Researcher: The target is an IstB-like ATP-binding domain-containing protein from Enterobacterales.

Target sequence: MMELQHQRLMALAGQLQLESLISAAPALSQQAVDQEWSYMDFMEHLLHEEKLARHQRKQAMYTRMAPSRQ

Starting minibinder: SIELKIVLFIIAFIAKVELGDEEAERLVRELAKDLNREELDEIFEAAYILLREVDPDASYEEAKRMFREIVRPVYEAEQ

Predicted complex (target, then binder):
């Protein structure tokens, strides 16, 4: 059942320093339902939340570096 | 909800890659069954971005190979 795996994954997320992803997931999931986000929209918001959390830890961390289009 | 499944999927894949967690691998395989090839490709790209946040030296090609091996039945079914 997914409940036991969810609890284990939350612990693993802590080991991987992805706690912001876990804490943001319920709110982002609710927003996705309310606003009818596509998978892409949801994933973009999810990535944004994690990058912001890491940016805070680094104080100037850039979340995306795309100097040129490839 | 599919959104929470995507979060679990991504965390599970990173846990498999970084920690070798067998239950995480099993969860990735289970969640993949509800997804098509295009969705899996998109989820992998997001997972790799996060994997690089955890491990800046992560190889795209090796991560992709590991992902494809775990979800191979979905890709083969979608031929």
């Amino acid at each position: 059942m997914m409940e036991l795996q969810h609890q284990r994954l939350m612990a693993l997320a802590g080991q991987l320093q992805l706690e912001s992803l876990i804490s943001a997931a319920p709110a982002l999931s609710q927003q996705a339902v309310d606003q009818e986000w596509s998978y892409m929209d949801f994933m973009e918001h999810l990535l944004h939340e994690e990058k912001l959390a890491r940016h805070q830890r680094k104080q100037a961390m850039y979340t995306r570096m795309a100097p040129s289009r490839q | 909800s599919i959104e929470l499944k995507i979060v679990l999927f991504i965390i599970a894949f990173i846990a498999k890659v970084e920690l070798g967690d067998e239950e995480a691998e099993r969860l990735v395989r289970e969640l993949a069954k509800d997804l098509n090839r295009e969705e899996l490709d998109e989820i992998f790209e997001a997972a790799y971005i996060l994997l690089r946040e955890v491990d800046p030296d992560a190889s795209y090609e090796e991560a992709k190979r590991m992902f494809r091996e775990i979800v191979r039945p979905v890709y083969e079914a979608e031929q």

Modeller: All structures and effects on binding here are computed predictions, not measurements.

Researcher: What does R26Y/E42M do? Binder R26 on helix 2 has no stable target contact, while E42 on helix 3 rests against target M40.

Modeller: Predicted binding is essentially unchanged, so the starting design remains the template for further swaps. Y26 finds no lasting partner, M42 still meets M40, and binder E23 gains a salt bridge to target R8. A more hydrophobic neighbour for M40 brings no evident benefit in this pairing.

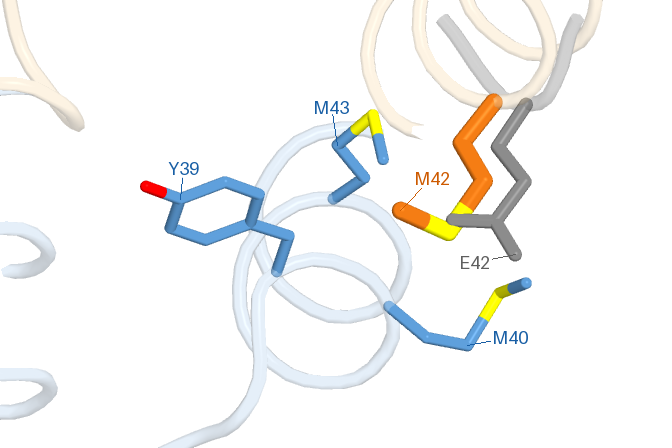
E42M beside target Y39, M40 and M43, with the old side chain gray, the new one orange and target residues blue. Here and below, any dashes link polar atoms that lie close in one sampled model; the text goes by what most predictions agree on, which may be fewer bonds.

Researcher: And I2P/K16F, both on helix 1? I2 touches target Y39, and K16 has no regular partner.

Modeller: The variant performs much like the template in silico. Proline keeps the Y39 contact, and F16 does not engage the target. Proline is probably tolerated because a helix's first turn does not need its missing backbone NH.

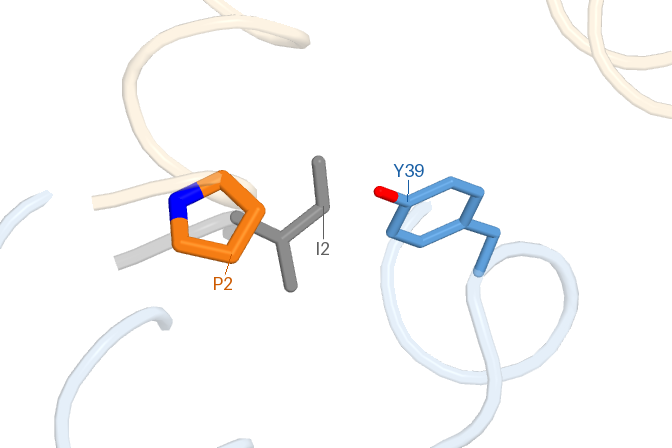
I2P next to target Y39.

Researcher: What about L8G/D21S? L8 on helix 1 lies against target L9, and loop residue D21 forms a salt bridge with target R8.

Modeller: There is no clear predicted change. G8 only grazes L9, and S21 scarcely reaches target L12. Contacts shift along helix 3, and binder E23 takes up a salt bridge with R8, which may compensate for the lost one.

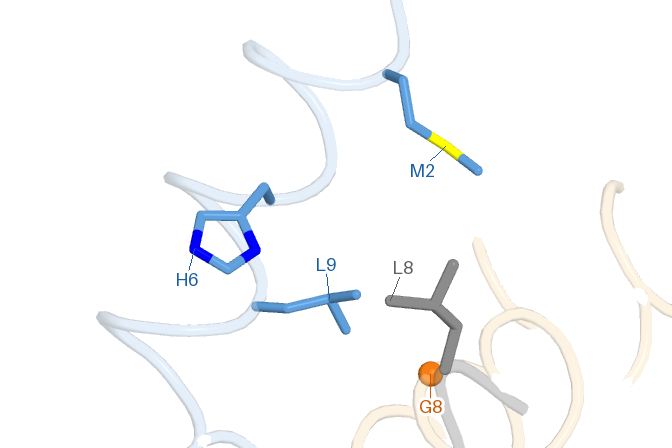
L8G with target M2, H6 and L9.

Researcher: How does S1Y/A46W fare? S1, at the binder's N-terminus, has no steady contact, while A46 on helix 3 sits against target M43 and L47.

Modeller: Predicted binding is weaker. The binder cannot be placed with confidence, so its new contacts are unknown. Tryptophan may be too large for the space alanine occupies, but the effects of the two swaps cannot be separated.

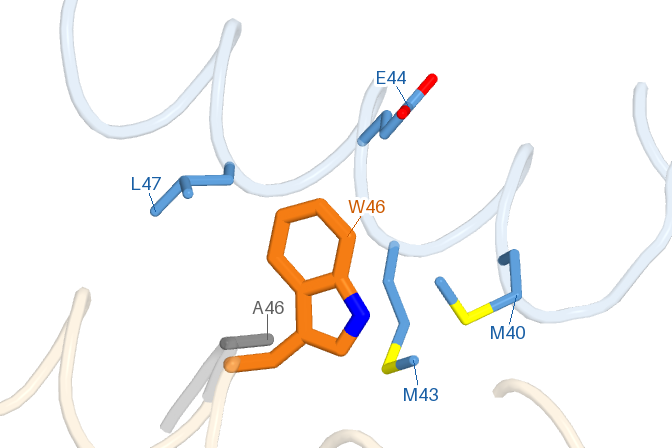
A46W with target M40, M43, E44 and L47.

Researcher: D21Y puts an aromatic ring in place of the aspartate that pairs with target R8. What follows?

Modeller: Predicted binding holds level. Y21 lies against target R8 and L12, while binder I11 loses touch with target L9. The ring's packing plausibly makes up for the salt bridge.

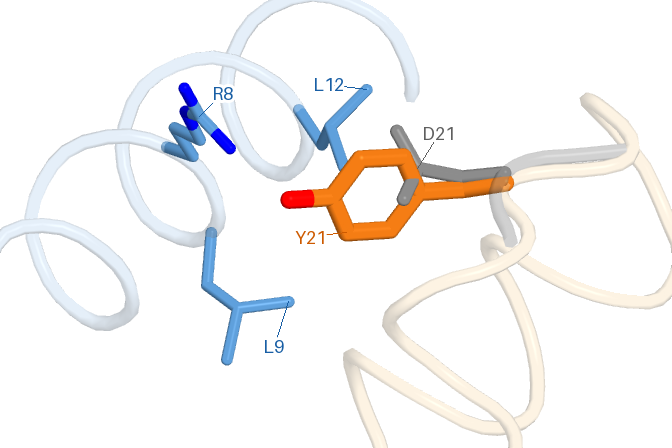
D21Y near target R8, L9 and L12.

Researcher: What does E39T do? Binder E39 on helix 3 leans on target Y39.

Modeller: It gives a predicted gain and becomes the template. T39 only brushes Y39, and binder A46 loses its contact with target L47, so the contacts do not explain the result. Removing a charge beside a largely hydrophobic patch might help.

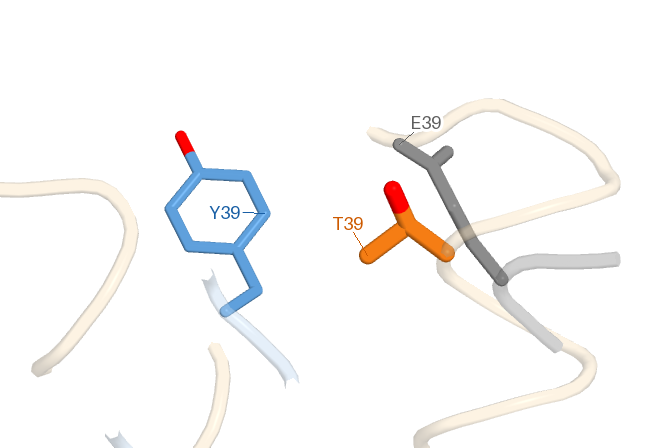
Binder swap E39T beside target Y39.

Researcher: And I6L? This helix 1 isoleucine nestles against target Y39 and M43.

Modeller: The swap is predicted to diminish binding. L6 keeps Y39 but loses M43, and binder V7 parts from target A25. Binder I10 picks up M43 and E3 hydrogen-bonds to target S29, apparently without making up the difference. Since leucine and isoleucine are the same size, the branching pattern seems to matter.

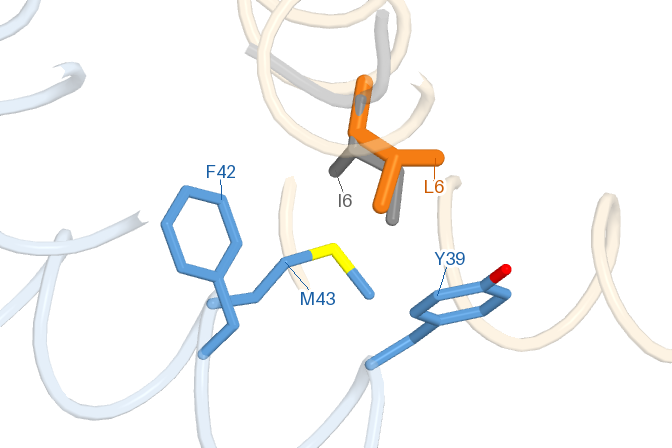
I6L with target Y39, F42 and M43.

Researcher: What about L8A? In the current template, L8 touches target M1 and L9.

Modeller: This variant outperforms the template in silico, so A8 is carried forward with T39. Alanine keeps the L9 contact and gives up M1. A methyl group may fit more easily here while still supporting the helix. Glycine offers less packing and favors helices less, which could explain the level result earlier, though D21S accompanied it.

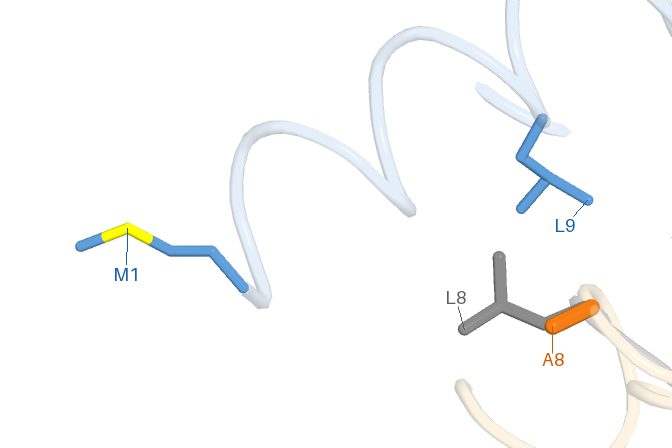
L8A beside target M1 and L9.

Researcher: How does A24F compare? A24 on helix 2 makes only glancing contact with target L12.

Modeller: It brings a large predicted loss. F24 has no stable target contact, binder L19 moves from target Q15 and L16 to L12, and binder V7 loses target L21. The bulky ring probably disturbs how the binder's helices sit, altering the interface indirectly.

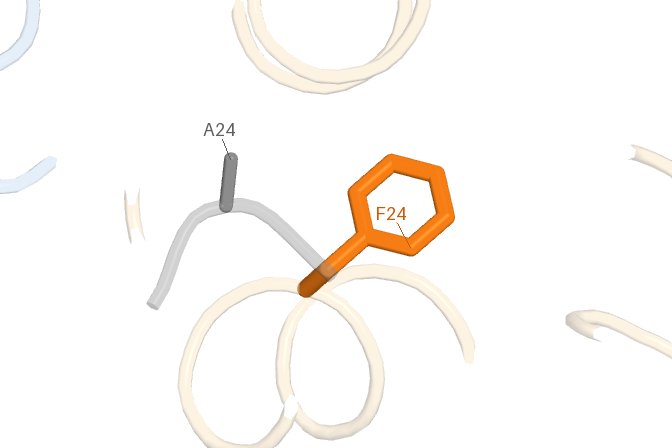
A24F, with the old binder laid onto the new pose and no target residue close enough to draw.

Researcher: I6K places a charged side chain where isoleucine meets target Y39 and M43. What happens?

Modeller: Predicted binding is far weaker. K6 retains only Y39, with binder I10 again reaching M43. Along helix 1, I2, E3 and V7 lose target Y39, S29 and L21, respectively. Lysine likely adds the cost of partly burying a charge to the loss of isoleucine's fit.

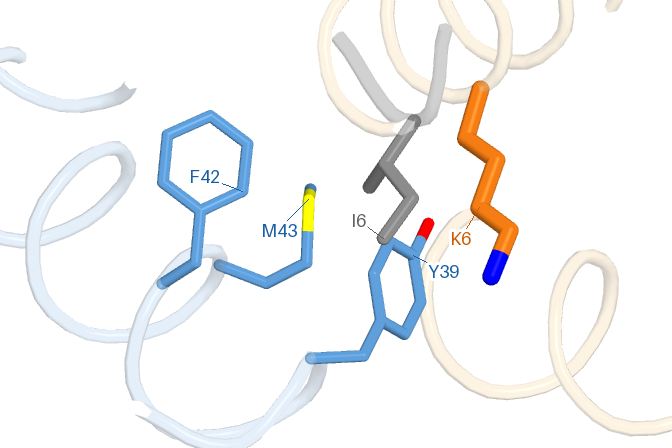
I6K with target Y39, F42 and M43.

Researcher: What does E3H/E53Y do? E3 on helix 1 touches target S29 and F42. E53 on helix 3 rests against target R54 and makes a backbone hydrogen bond to it.

Modeller: Predicted binding is stronger, and both swaps join the template. H3 hydrogen-bonds to S29 and fits against target A32, Y39 and F42. Y53 keeps the R54 interactions and extends over target E50 and K51. Binder V7 and I14 lose target L21 and L18, respectively. Both rings seem to cover more of the target than the glutamates do, but neither can be credited alone.

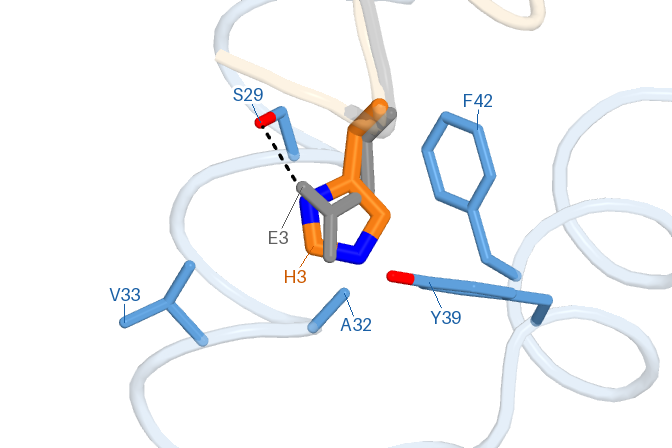
E3H among target S29, A32, V33, Y39 and F42.

Researcher: And D21L, at the loop position that still forms a salt bridge with target R8?

Modeller: It underperforms in silico. Binder L21 merely skims target L12 and Q15, and the hydrogen bond from H3 to target S29 disappears. Leucine appears to leave R8 without a substitute partner, whereas tyrosine lies against it and the serine variant recruits E23. Those variants use an earlier template, however.

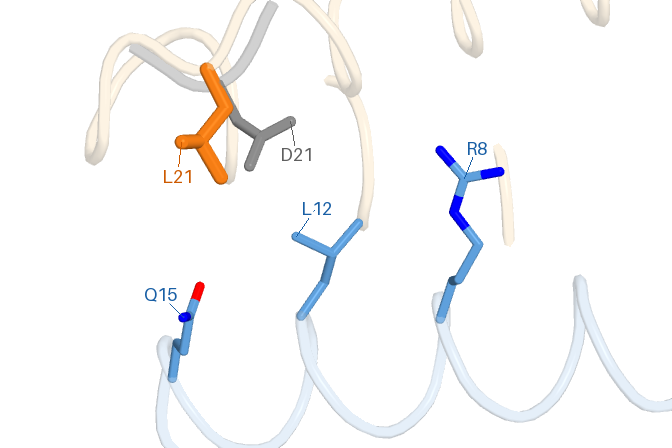
D21L near target R8, L12 and Q15.

Researcher: What about H3I? Histidine hydrogen-bonds to target S29 and also contacts A32, Y39 and F42.

Modeller: The predicted loss is large. I3 still touches S29 and F42 but gives up the hydrogen bond, A32 and Y39, and binder I43 loses target M43. A branched hydrocarbon seems a poor substitute for a flat, polar ring.

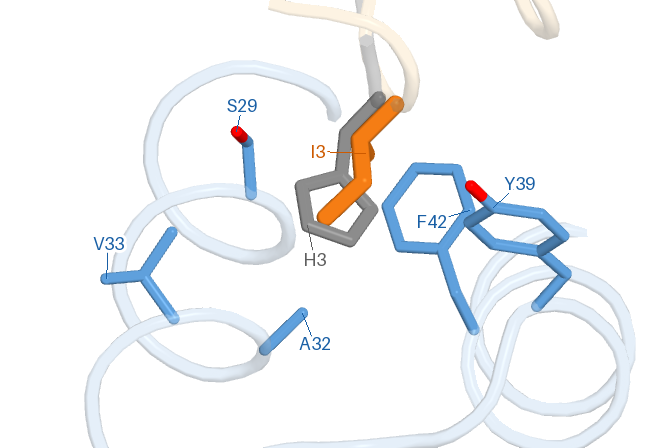
I3 replacing H3 among target S29, A32, V33, Y39 and F42.

Researcher: How does E22R/E76R fare? These glutamates, on helices 2 and 4, have no persistent contact with the target.

Modeller: Reversing both charges leaves predicted binding about where it is. Neither arginine finds a steady partner, presumably because both lie outside the interface.

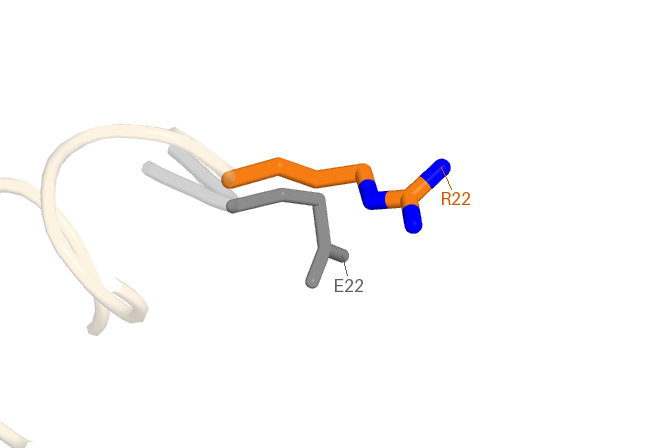
E22R, with no target residue near enough to draw.

Researcher: And T39L? In this template, binder T39 sits against target Y39.

Modeller: The two are comparable in silico, so threonine stays. Leucine keeps the same contact. This fits the idea that the earlier predicted gain comes from removing glutamate more than from anything particular to threonine.

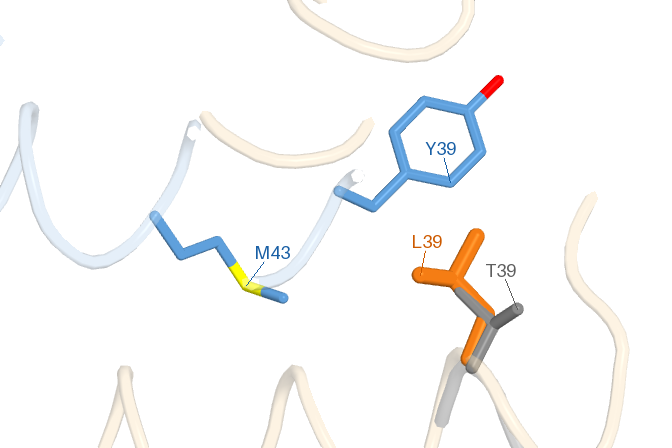
Binder swap T39L beside target Y39 and M43.

Researcher: H3S puts a small polar residue where histidine bonds to target S29 and meets A32, Y39 and F42. What results?

Modeller: It is predicted to diminish binding sharply. S3 touches S29 and F42 but makes no hydrogen bond to the target and misses A32 and Y39. Binder I11 also loses target A13. Polarity is apparently insufficient without histidine's reach.

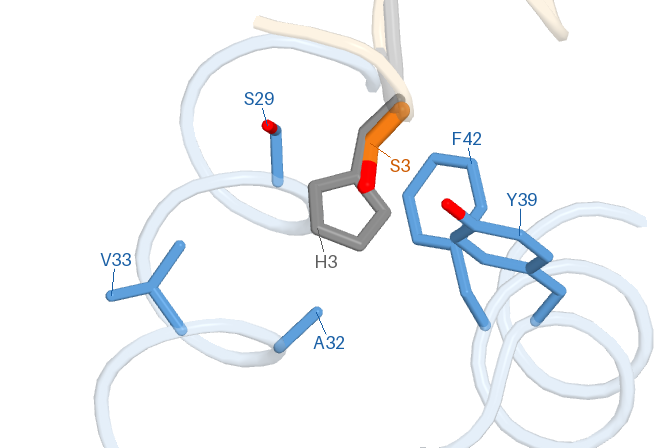
H3S among target S29, A32, V33, Y39 and F42.

Researcher: What does I6F do, given isoleucine's contacts with target Y39 and M43?

Modeller: Predicted binding is weaker. F6 meets Y39 but not M43, and binder H3 loses its own Y39 contact. Leucine, lysine and phenylalanine all forfeit M43, which suggests that this site selects for isoleucine's shape.

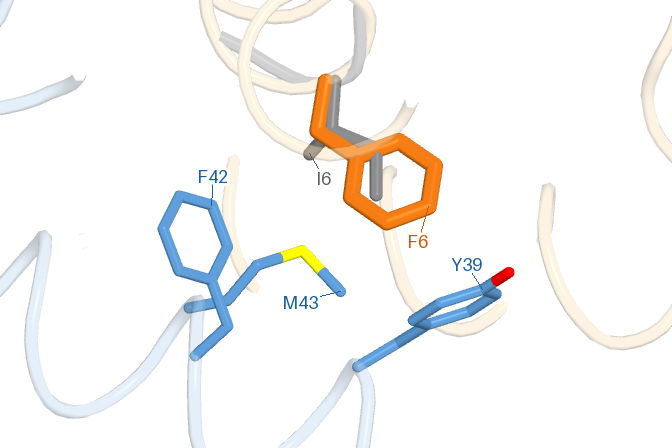
I6F with target Y39, F42 and M43.

Researcher: And H3W, a larger ring system in place of the histidine that bonds to target S29 and touches A32, Y39 and F42?

Modeller: It underperforms in silico by a wide margin. W3 touches all the same residues, and binder I14 regains target L18, but the S29 hydrogen bond is gone. Isoleucine and serine lose it too, so a well-placed bond probably matters, although tryptophan's bulk may also contribute.

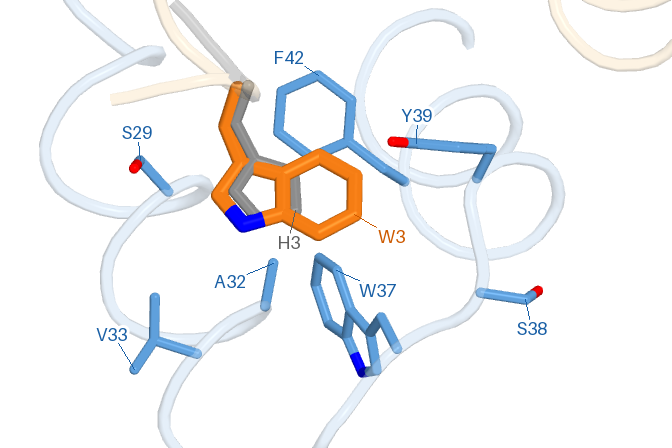
H3W among target S29, A32, V33, W37, S38, Y39 and F42.

Researcher: Which design comes out best overall?

Modeller: The template carrying E3H/L8A/E39T/E53Y. Its predicted binding is far stronger than the starting design's, and its interface is modelled with confidence.

Final sequence: SIHLKIVAFIIAFIAKVELGDEEAERLVRELAKDLNRETLDEIFEAAYILLRYVDPDASYEEAKRMFREIVRPVYEAEQ

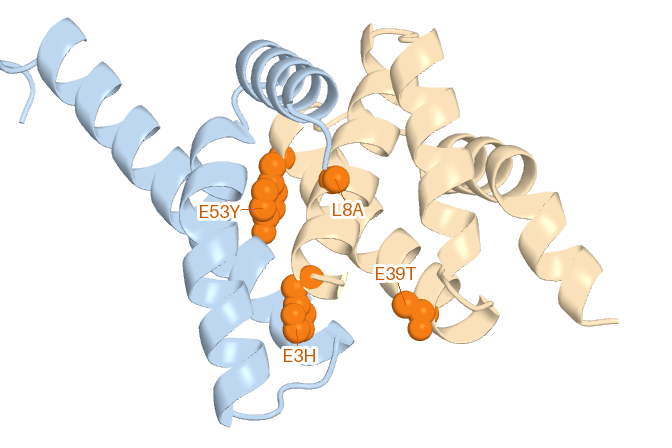
The whole final complex, with the target pale blue, the binder pale orange and side chains that differ from the start as orange spheres.

Researcher: What does this target want from a binder?

Modeller: The predictions favor a mostly hydrophobic face built from helices 1 and 3. Binder V7, I11, I43 and L50 cover target residues including L9, L21, F42, M43 and L47, though no swap probes those binder positions. The clearest preferences are histidine at 3, combining ring packing with a hydrogen bond to target S29, and isoleucine at 6, spanning target Y39 and M43.

They also favor alanine at binder position 8, an uncharged residue such as threonine or leucine at 39, and a partner for target R8 at or near 21. Tyrosine at 53 lies along target E50, K51 and R54, but its support comes only from the pairing with H3.

They argue against replacing H3 or I6, especially with a charge at 6, and against leucine at 21 or a bulky ring at 24 and possibly 46. Swapping residues that make no target contact shows no predicted benefit.